# What Does 2-Aminoadipate Transaminase Ask of a Minibinder?

The target is 2-aminoadipate transaminase from Chloroflexota.

Target sequence: MMKQGTDLQTSSFDQMLAYEMVKDGFMDEHIRAIRKVYGERRDVMLAALERYFPEGCSWTRPQGGLFLWARVPEWIDTGDLMAEAVQAQVAYVPGFAFYPDATRGRNTMRLNFSNAGPAQMEEGIRRLGNLLKAKVAEHDRLHAVAA

Starting binder, 66 residues: QFYWFFMAADKDEMLRILRRIADYFARKLERASSSGSEDSKKKKEKYTEVVALILKIIERLEEDDD

This is the structural model for those sequences.
């Protein structure tokens, strides 16, 4: 049986979370441990975003959950960018996937911070940041001439 | 190694997202196939790679339910 994703621990965690939500006592301690791990993973991603994403980007800072949302400059299409991200071996969910009308959500993406370990998360965000910086540099060159 | 920020909260959401993205890139691949330019060949390679990845993930998710 093949396991989902590249993080064996994360896949088992999702299944364990679904099953363990119904047990008393042990579940309270287990739920607190799970929330702490997710908070630590969230904080690693937030720090990486701050370090590697270029100016003009912003992102949510959730208090819990599994995801945050990032916004890039409106002239960067996160749907089309995904093809380059895959070549750099990074995958995110482009915002258009959440709308019936694919012309919406073109400069947002959803990032899961619960699936990868800290080192993988930092490297993945670094790679994505480099792609975004390249797009910003290209845009700045084209519009500096026009100014 | 692959850096996954793609995973959804549950399988049904994951499949909906994957099918949406696959459809998007399949349409872009069709448009790129109408040209033989060097730029068009690079686009076809990129779009094919995304579609292939998406289909592989969908296949795995559907097998794991069984």
């Amino acid at each position: 049986m093949m396991k989902q994703g590249t993080d064996l621990q994360t896949s088992s965690f999702d299944q364990m979370l679904a099953y363990e939500m119904v047990k008393d006592g042990f579940m309270d301690e287990h739920i607190r441990a799970i929330r702490k791990v997710y908070g630590e993973r969230r904080d690693v991603m937030l720090a990486a975003l701050e370090r590697y994403f270029p100016e003009g980007c912003s992102w949510t800072r959730p208090q819990g959950g599994l995801f945050l949302w990032a916004r890039v400059p409106e002239w960067i299409d996160t749907g089309d960018l995904m093809a380059e991200a895959v070549q750099a071996q990074v995958a995110y969910v482009p915002g258009f996937a959440f709308y019936p009308d694919a012309t919406r959500g073109r400069n947002t993406m959803r990032l899961n911070f619960s699936n990868a370990g800290p080192a993988q998360m930092e490297e993945g965000i670094r790679r994505l940041g480099n792609l975004l910086k390249a797009k910003v540099a290209e845009h700045d060159r084209l519009h500096a001439v026009a100014a | 190694q692959f850096y996954w920020f793609f995973m959804a909260a549950d399988k049904d959401e994951m499949l909906r997202i994957l099918r949406r993205i696959a459809d998007y890139f399949a349409r872009k691949l069709e448009r790129a196939s109408s040209s033989g330019s060097e730029d068009s060949k690079k686009k076809k390679e990129k779009y094919t790679e995304v579609v292939a990845l998406i289909l592989k993930i969908i296949e795995r998710l559907e097998e794991d339910d069984d």

Structures and binding effects alike are computed, the effects from a model's own score of the interface, and none of them is measured.

## R20->Y/F25->L/V50->A

The starting design is the current lead. On its first helix, R20 lies against the target's F96 and A97 and hydrogen-bonds to the backbone of Y99 and P100, while F25 covers M82 and A83. On the second helix, V50 touches A83 and V86. We need a binder at least as good as the lead. Does this mutant clear that bar?

Prediction: no, it falls far short. The lead stays, and these substitutions are dropped, as happens whenever a mutant loses. Y20 keeps F96 and A97 but loses both hydrogen bonds, L25 and A50 touch only A83, and the binder shifts. The lost hydrogen bonds are a likely cost, though three changes came together.

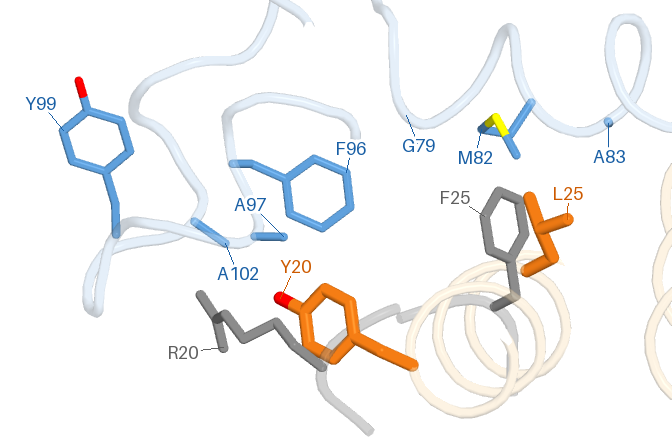
R20->Y and F25->L with target residues G79, M82, A83, F96, A97, Y99 and A102; the old side chains are gray, the new ones orange and the target's residues blue. Each close-up shows one of several predicted models, with close polar atoms joined by dashes; only those that persist from model to model count as bonds in the text.

## F5->W/F25->I/V50->T

In the binder's opening loop, F5 nestles among the target's M45, V90, L111, M121, G124 and I125, and its backbone pairs with A91 and N112. F25 and V50 are as before. Is this mutant an upgrade over the current lead for binding?

Prediction: no, it's a large downgrade. The model finds no reliable placement for the mutant, so its new contacts can't be read. One inference is that tryptophan is too bulky for the space F5 fills, but the trial doesn't separate the three substitutions.

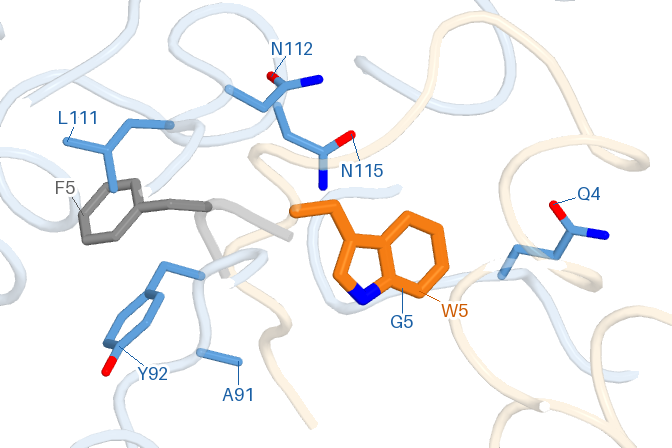
F5->W, laid onto the earlier design's pose, with target residues Q4, G5, A91, Y92, L111, N112 and N115.

## F6->A/I21->V/R60->Q

Next door in the loop, F6 touches the target's M82, A91, Y92 and V93, and its backbone pairs with A91. I21, on helix 1, meets M82, P94 and A97. R60, on helix 2, has no steady contact. Does this mutant tighten or loosen the modelled complex?

Prediction: it tightens the complex, by a plain margin. A6, V21 and Q60 are carried forward in the new current lead. Yet A6 touches only A91 and Y92, V21 loses A97, and Q60 still makes no steady contact. The contacts shrink while the prediction improves, so they don't explain the gain.

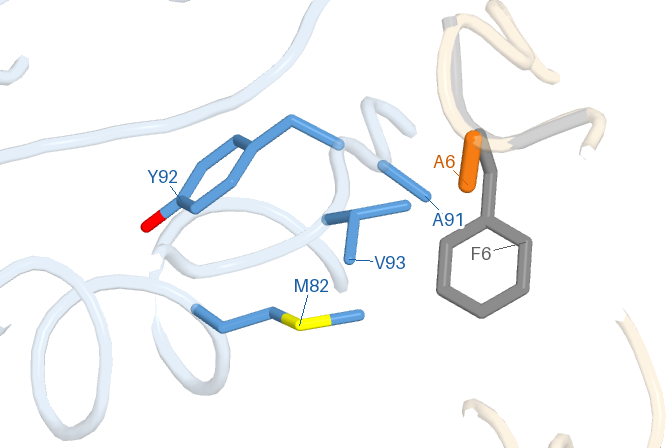
F6->A with target residues M82, A91, Y92 and V93.

## F5->W/V21->F/V50->Y

Now three larger side chains go in at once. F5 still fills its apolar site around the target's V90 and L111, V21 touches M82 and P94, and V50 touches A83 and V86. Does this mutant match the current lead, or better it?

Prediction: no, it falls far short. Again no dependable pose emerges, so no new contacts can be described. Added bulk is the likely problem, by inference, and W5 has now appeared in two large losses, each time with company.

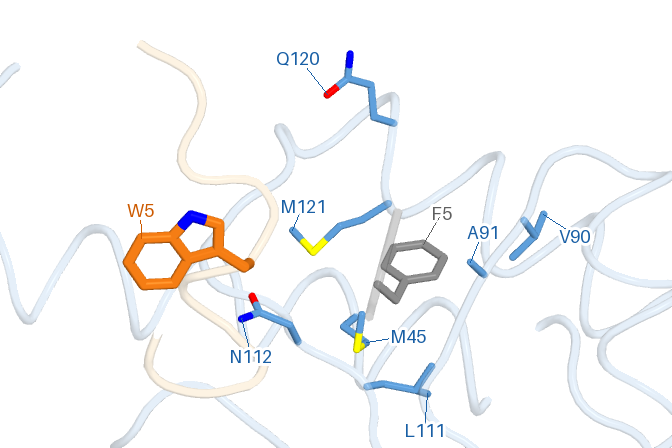
F5->W, laid onto the earlier design's pose, with target residues M45, V90, A91, L111, N112, Q120 and M121.

## E13->F/Y24->S/E49->D

Here the polar contacts are at stake. On helix 1, E13 forms a salt bridge with the target's R110, and Y24 hydrogen-bonds to D80 and R106 while resting on F96 and R106. On helix 2, E49 hydrogen-bonds to Q87. Is this mutant an upgrade?

Prediction: no, it's a large downgrade, and the model can't place the mutant with confidence. Phenylalanine has no charge to offer R110, which is a likely part of the loss. How much S24 or D49 adds is unknown.

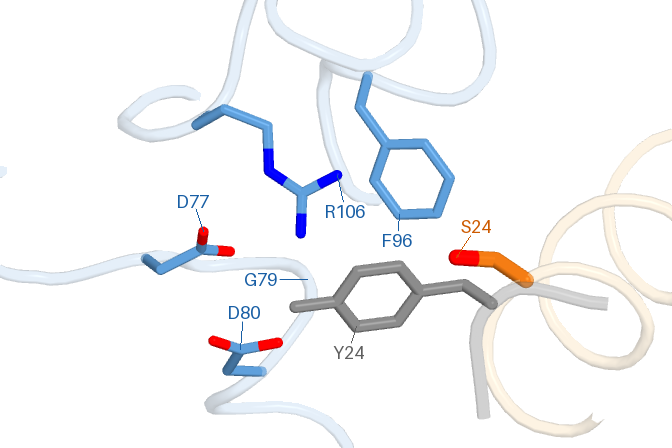
Y24->S with target residues D77, G79, D80, F96 and R106.

## A9->L/L53->V

A9, at the end of the loop, sits against the target's F67. L53, on helix 2, touches V86. Both replacements are apolar, so does this mutant tighten or loosen the complex?

Prediction: it loosens the complex by a large margin. L9 loses F67 and only grazes L66, while V53 keeps V86. A6 even gains backbone pairing with A91. Leucine may simply be too large where alanine fitted, though the two substitutions weren't separated.

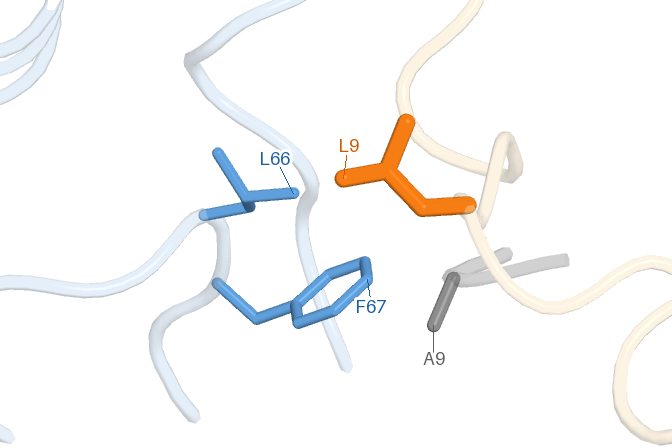
A9->L with target residues L66 and F67.

## F5->L/K46->I

What if position 5 gets smaller? F5 has the same apolar neighbors and backbone pairing as before. K46, on helix 2, lies against the target's A83 and Q87. Can this mutant hold the current lead's level?

Prediction: no, it falls short, though not by the large margin of the earlier losses. L5 keeps its backbone pairing and every neighbor but M45, and I46 keeps Q87 but loses A83. Neither substitution can be blamed on its own.

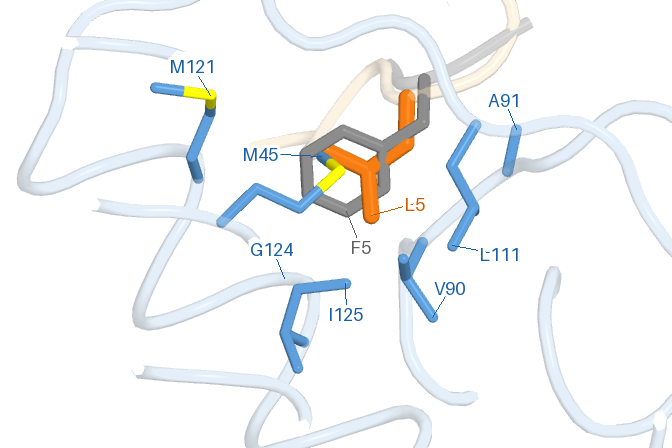
F5->L with target residues M45, V90, A91, L111, M121, G124 and I125.

## Y3->I/F5->L

F5->L returns with a different partner. Y3 pairs through its backbone with the target's Q89 and A91, and its side chain lies among Q89, V90, Q120, E123, G124 and R127. Is this mutant an upgrade over the current lead?

Prediction: yes, it's a plain upgrade, and I3 and L5 are carried forward. I3 keeps the backbone pairing and loses only its side-chain contact with Q89. L5 keeps all of F5's contacts, M45 included. Q1 gains a backbone hydrogen bond to R127, and A6 pairs with A91. Compact apolar side chains seem to suit this stretch, but the gain belongs to the pair.

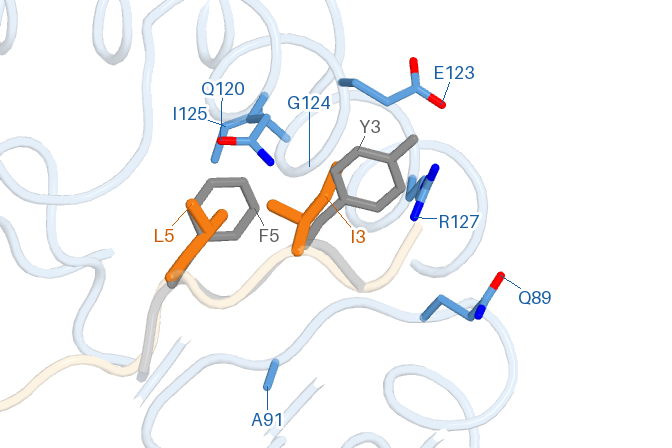
Y3->I and F5->L, with the old binder laid onto the new pose and target residues Q89, A91, Q120, E123, G124, I125 and R127.

## R20->W/L53->N

In the new lead, R20 touches the target's F96, A97 and P100 and still hydrogen-bonds to the backbone of Y99 and P100. L53 now meets Q15 as well as V86. Does this mutant tighten or loosen the complex?

Prediction: it loosens the complex by a large margin, with no trustworthy pose to read. Tryptophan lacks arginine's charge and much of its hydrogen-bonding capacity, a likely cost here. N53 came along too, so the blame stays shared.

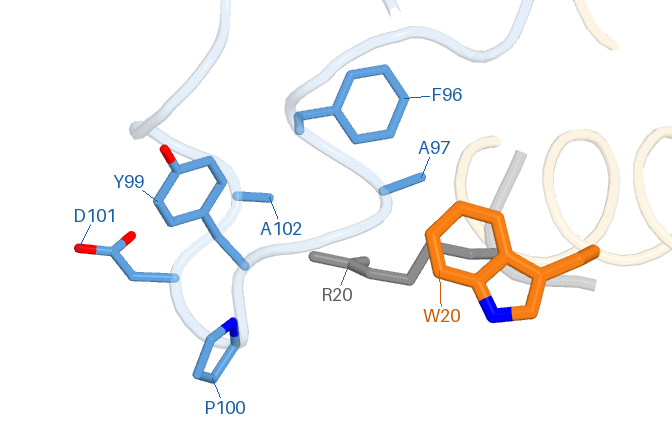
R20->W with target residues F96, A97, Y99, P100, D101 and A102.

## Q1->E/I17->V/K46->I

Q1 hydrogen-bonds through its backbone to the target's R127. I17, on helix 1, touches V93 and F98, and K46 now touches only A83. Is the result at least as good as the current lead?

Prediction: no, it falls far short. E1 keeps its hydrogen bond, V17 adds A97, and I46 adds Q87. Elsewhere, A6 loses its contacts with A91, and M7 loses N112. Those losses accompany the drop, but they don't show which substitution causes it.

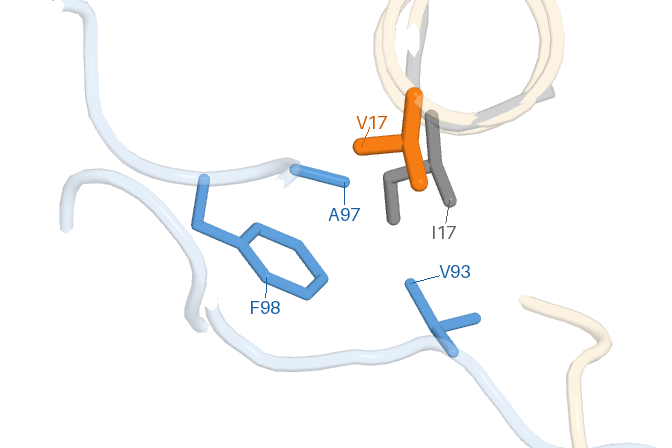
I17->V, with the old binder laid onto the new pose and target residues V93, A97 and F98.

## I17->V/K46->I

The same pair is tried without Q1->E. I17 again starts against the target's V93 and F98, and K46 against A83. Is this mutant an upgrade?

Prediction: no, it's a downgrade, but a smaller one than with E1. So E1 makes this pair worse, although its own contact gives no reason why. V17 again gains A97, I46 has only faint contact with A83 and Q87, and R20 loses F96 and its hydrogen bond to P100. That weakened arginine contact may contribute.

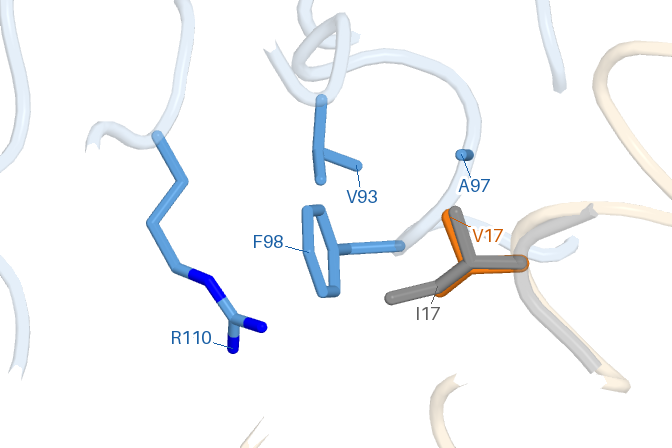
I17->V with target residues V93, A97, F98 and R110.

## M7->P/K46->I/E62->K

M7, in the loop, reaches the target's V22, F26, N112 and N115, with a backbone hydrogen bond to N112. K46 touches A83, and E62, on helix 2, has no steady contact. Does this mutant tighten or loosen the complex?

Prediction: it loosens the complex by a large margin, and the binder shifts. P7 keeps the hydrogen bond and N115 but loses V22 and F26. I46 gains Q87, and K62 stays without steady contact. Proline's smaller side chain probably covers less apolar surface than methionine's.

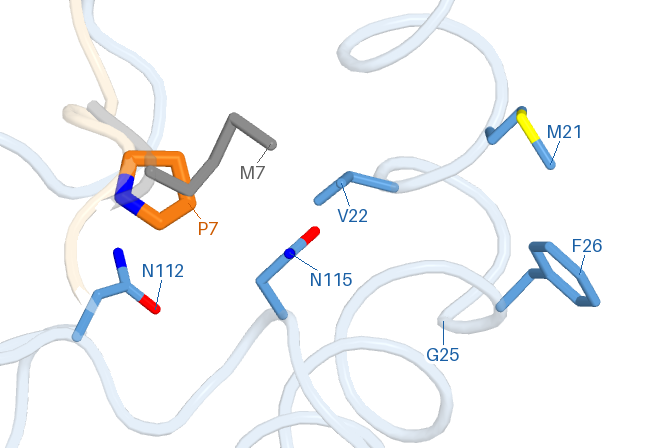
M7->P with target residues M21, V22, G25, F26, N112 and N115.

## F2->I/Y24->H/F25->S

F2, near the start of the loop, lies among the target's A18, V86, Q89, V90 and A91. Y24 hydrogen-bonds to D80 and R106, and F25 covers M82 and A83. Can the replacements do as well as these three aromatics?

Prediction: no, the mutant falls far short, and the binder shifts. I2 loses A18 and A91 but gains a backbone hydrogen bond to Q89. H24 loses R106, and S25 has no steady contact. Small, polar serine is a poor substitute for an apolar ring, which likely accounts for part of the loss.

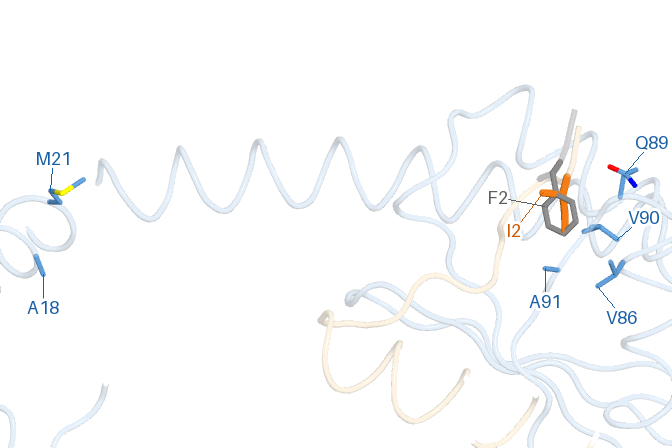
F2->I with target residues A18, M21, V86, Q89, V90 and A91.

## A8->N/R31->E

A8, in the loop, makes only light contact with the target's F26, F67 and R110. R31, on helix 1, has no steady contact. With so little at stake, is this mutant an upgrade?

Prediction: no, it's a large downgrade. N8 leaves F26 and F67 for slight contact with R110 and N112, and E31 still has no steady contact. Nearby, A9 loses F67. Polar asparagine may suit this partly apolar spot poorly, but R31->E reverses a charge in the same mutant.

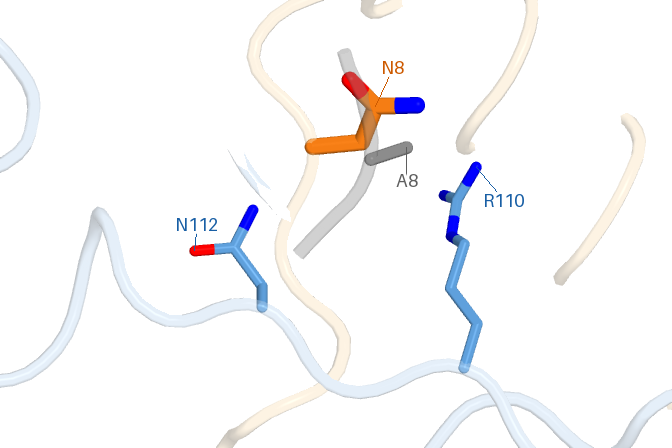
A8->N, with the old binder laid onto the new pose and target residues R110 and N112.

## A8->N/L18->W

A8->N is back, now with L18 on helix 1, which has no steady contact with the target. Does this mutant tighten or loosen the complex?

Prediction: it loosens the complex by a large margin. W18 gains the target's M82 and V93, but A9 loses F67, R20 loses F96 and F25 loses A83. The wide tryptophan may disturb its neighbors, though N8 is present in both of these large losses.

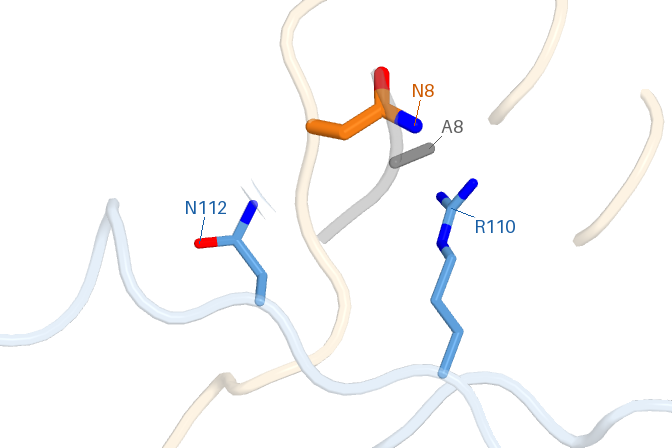
A8->N, with the old binder laid onto the new pose and target residues R110 and N112.

## D10->F/E45->H/E49->W

Three acidic residues become aromatic. D10, in the loop, is barely in contact with the target's F26. On helix 2, E45 has no steady contact, and E49 hydrogen-bonds to Q87. Does this mutant reach the current lead's level?

Prediction: no, it falls far short, and the model offers no pose worth reading. Swapping charged, water-friendly side chains for bulky rings is a likely cost, but the trial can't say at which position.

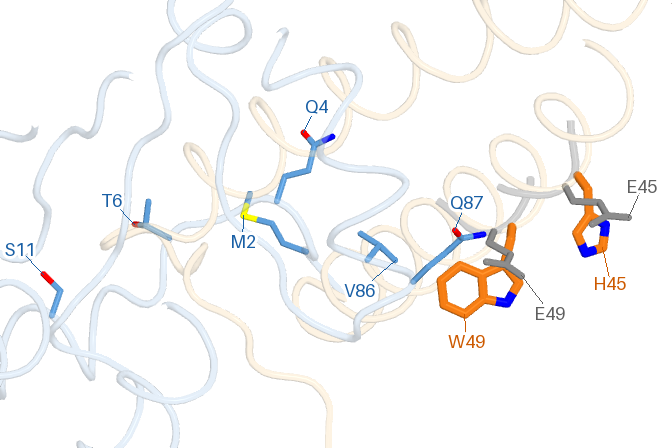
E45->H and E49->W with target residues M2, Q4, T6, S11, V86 and Q87.

## F2->I/I17->V/R20->S

Each of these positions has been changed before. F2 covers the target's A18, V86 and neighboring residues, I17 touches V93 and F98, and R20 holds the backbone of Y99 and P100. Is the combination an upgrade?

Prediction: no, it's a large downgrade, and the binder shifts. I2 loses A18 and A91, V17 gains A97, and S20 keeps only A97. Serine is short and uncharged, so losing arginine's hydrogen bonds is a likely cost.

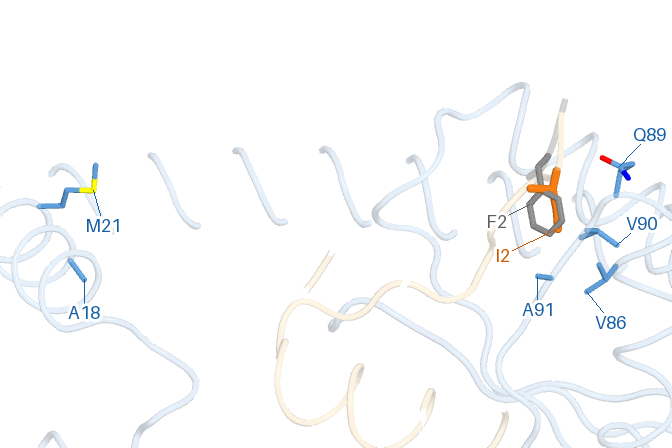
F2->I with target residues A18, M21, V86, Q89, V90 and A91.

## A6->L/A8->H/E13->D

A6 touches the target's A91 and Y92 and pairs with A91 through its backbone. A8 has its light contacts, and E13 its salt bridge with R110. Aspartate keeps the charge, so does this mutant tighten or loosen the complex?

Prediction: it loosens the complex by a large margin. L6 keeps A6's contacts, and H8 gains a hydrogen bond to R110, but D13 has no steady contact. Aspartate is shorter than glutamate, which may be why the salt bridge is lost.

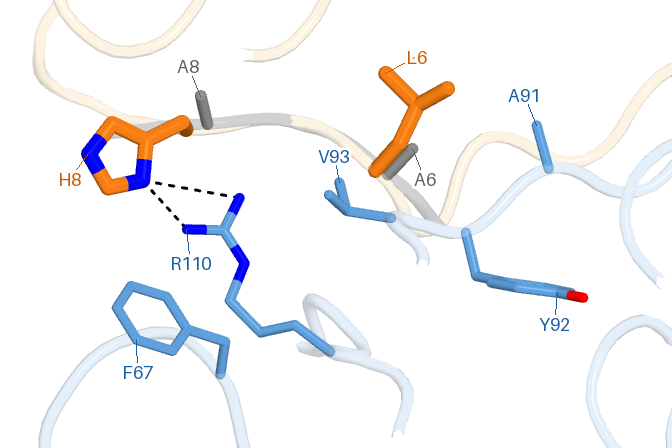
A6->L and A8->H with target residues F67, A91, Y92, V93 and R110.

## The Final Lead

The best design is the Y3->I/F5->L mutant, which also carries F6->A/I21->V/R60->Q. It is predicted to be plainly better than the starting design.

Final binder: QFIWLAMAADKDEMLRILRRVADYFARKLERASSSGSEDSKKKKEKYTEVVALILKIIEQLEEDDD

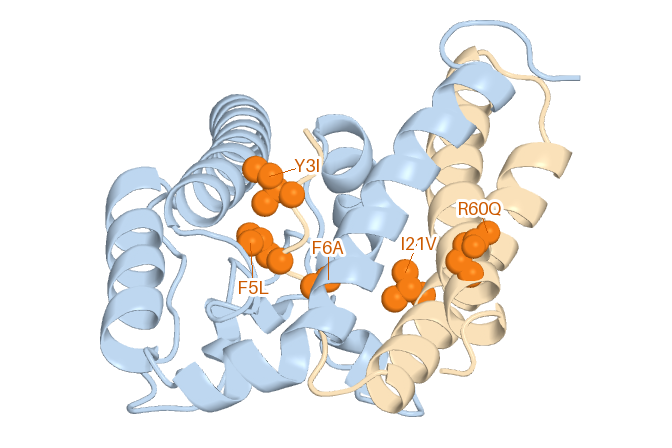
The whole final complex, with the target pale blue, the binder pale orange and the side chains that differ from the start as orange spheres.

## What Does This Target Want From a Binder?

The predictions favor an opening loop that pairs through its backbone with the target's Q89, A91 and N112. Along it, they favor compact apolar side chains at positions 3 and 5, where isoleucine and leucine improved the lead together. Tryptophan at 5 is best avoided, since both mutants carrying it lost heavily. Alanine serves well at 6, and keeping it at 8 and 9 looks prudent. F2 and M7 are also worth keeping for their broad apolar contact.

On helix 1, the clearest pattern is at R20: tyrosine, tryptophan and serine all came with large losses, which favors a long, positively charged side chain that can hydrogen-bond to the backbone of Y99 and P100. E13 suits the positive R110, and neither phenylalanine nor shorter aspartate replaced it well. Y24 and F25 are safest left aromatic, and I17 left as isoleucine.

On helix 2, the predictions favor keeping V50 and L53 apolar against the target's V86, and E49 beside Q87. K46->I appears in four losing mutants, so lysine is the safer choice there. Most of these substitutions were tried only in company, so each is a reasonable suspect rather than a proven cause.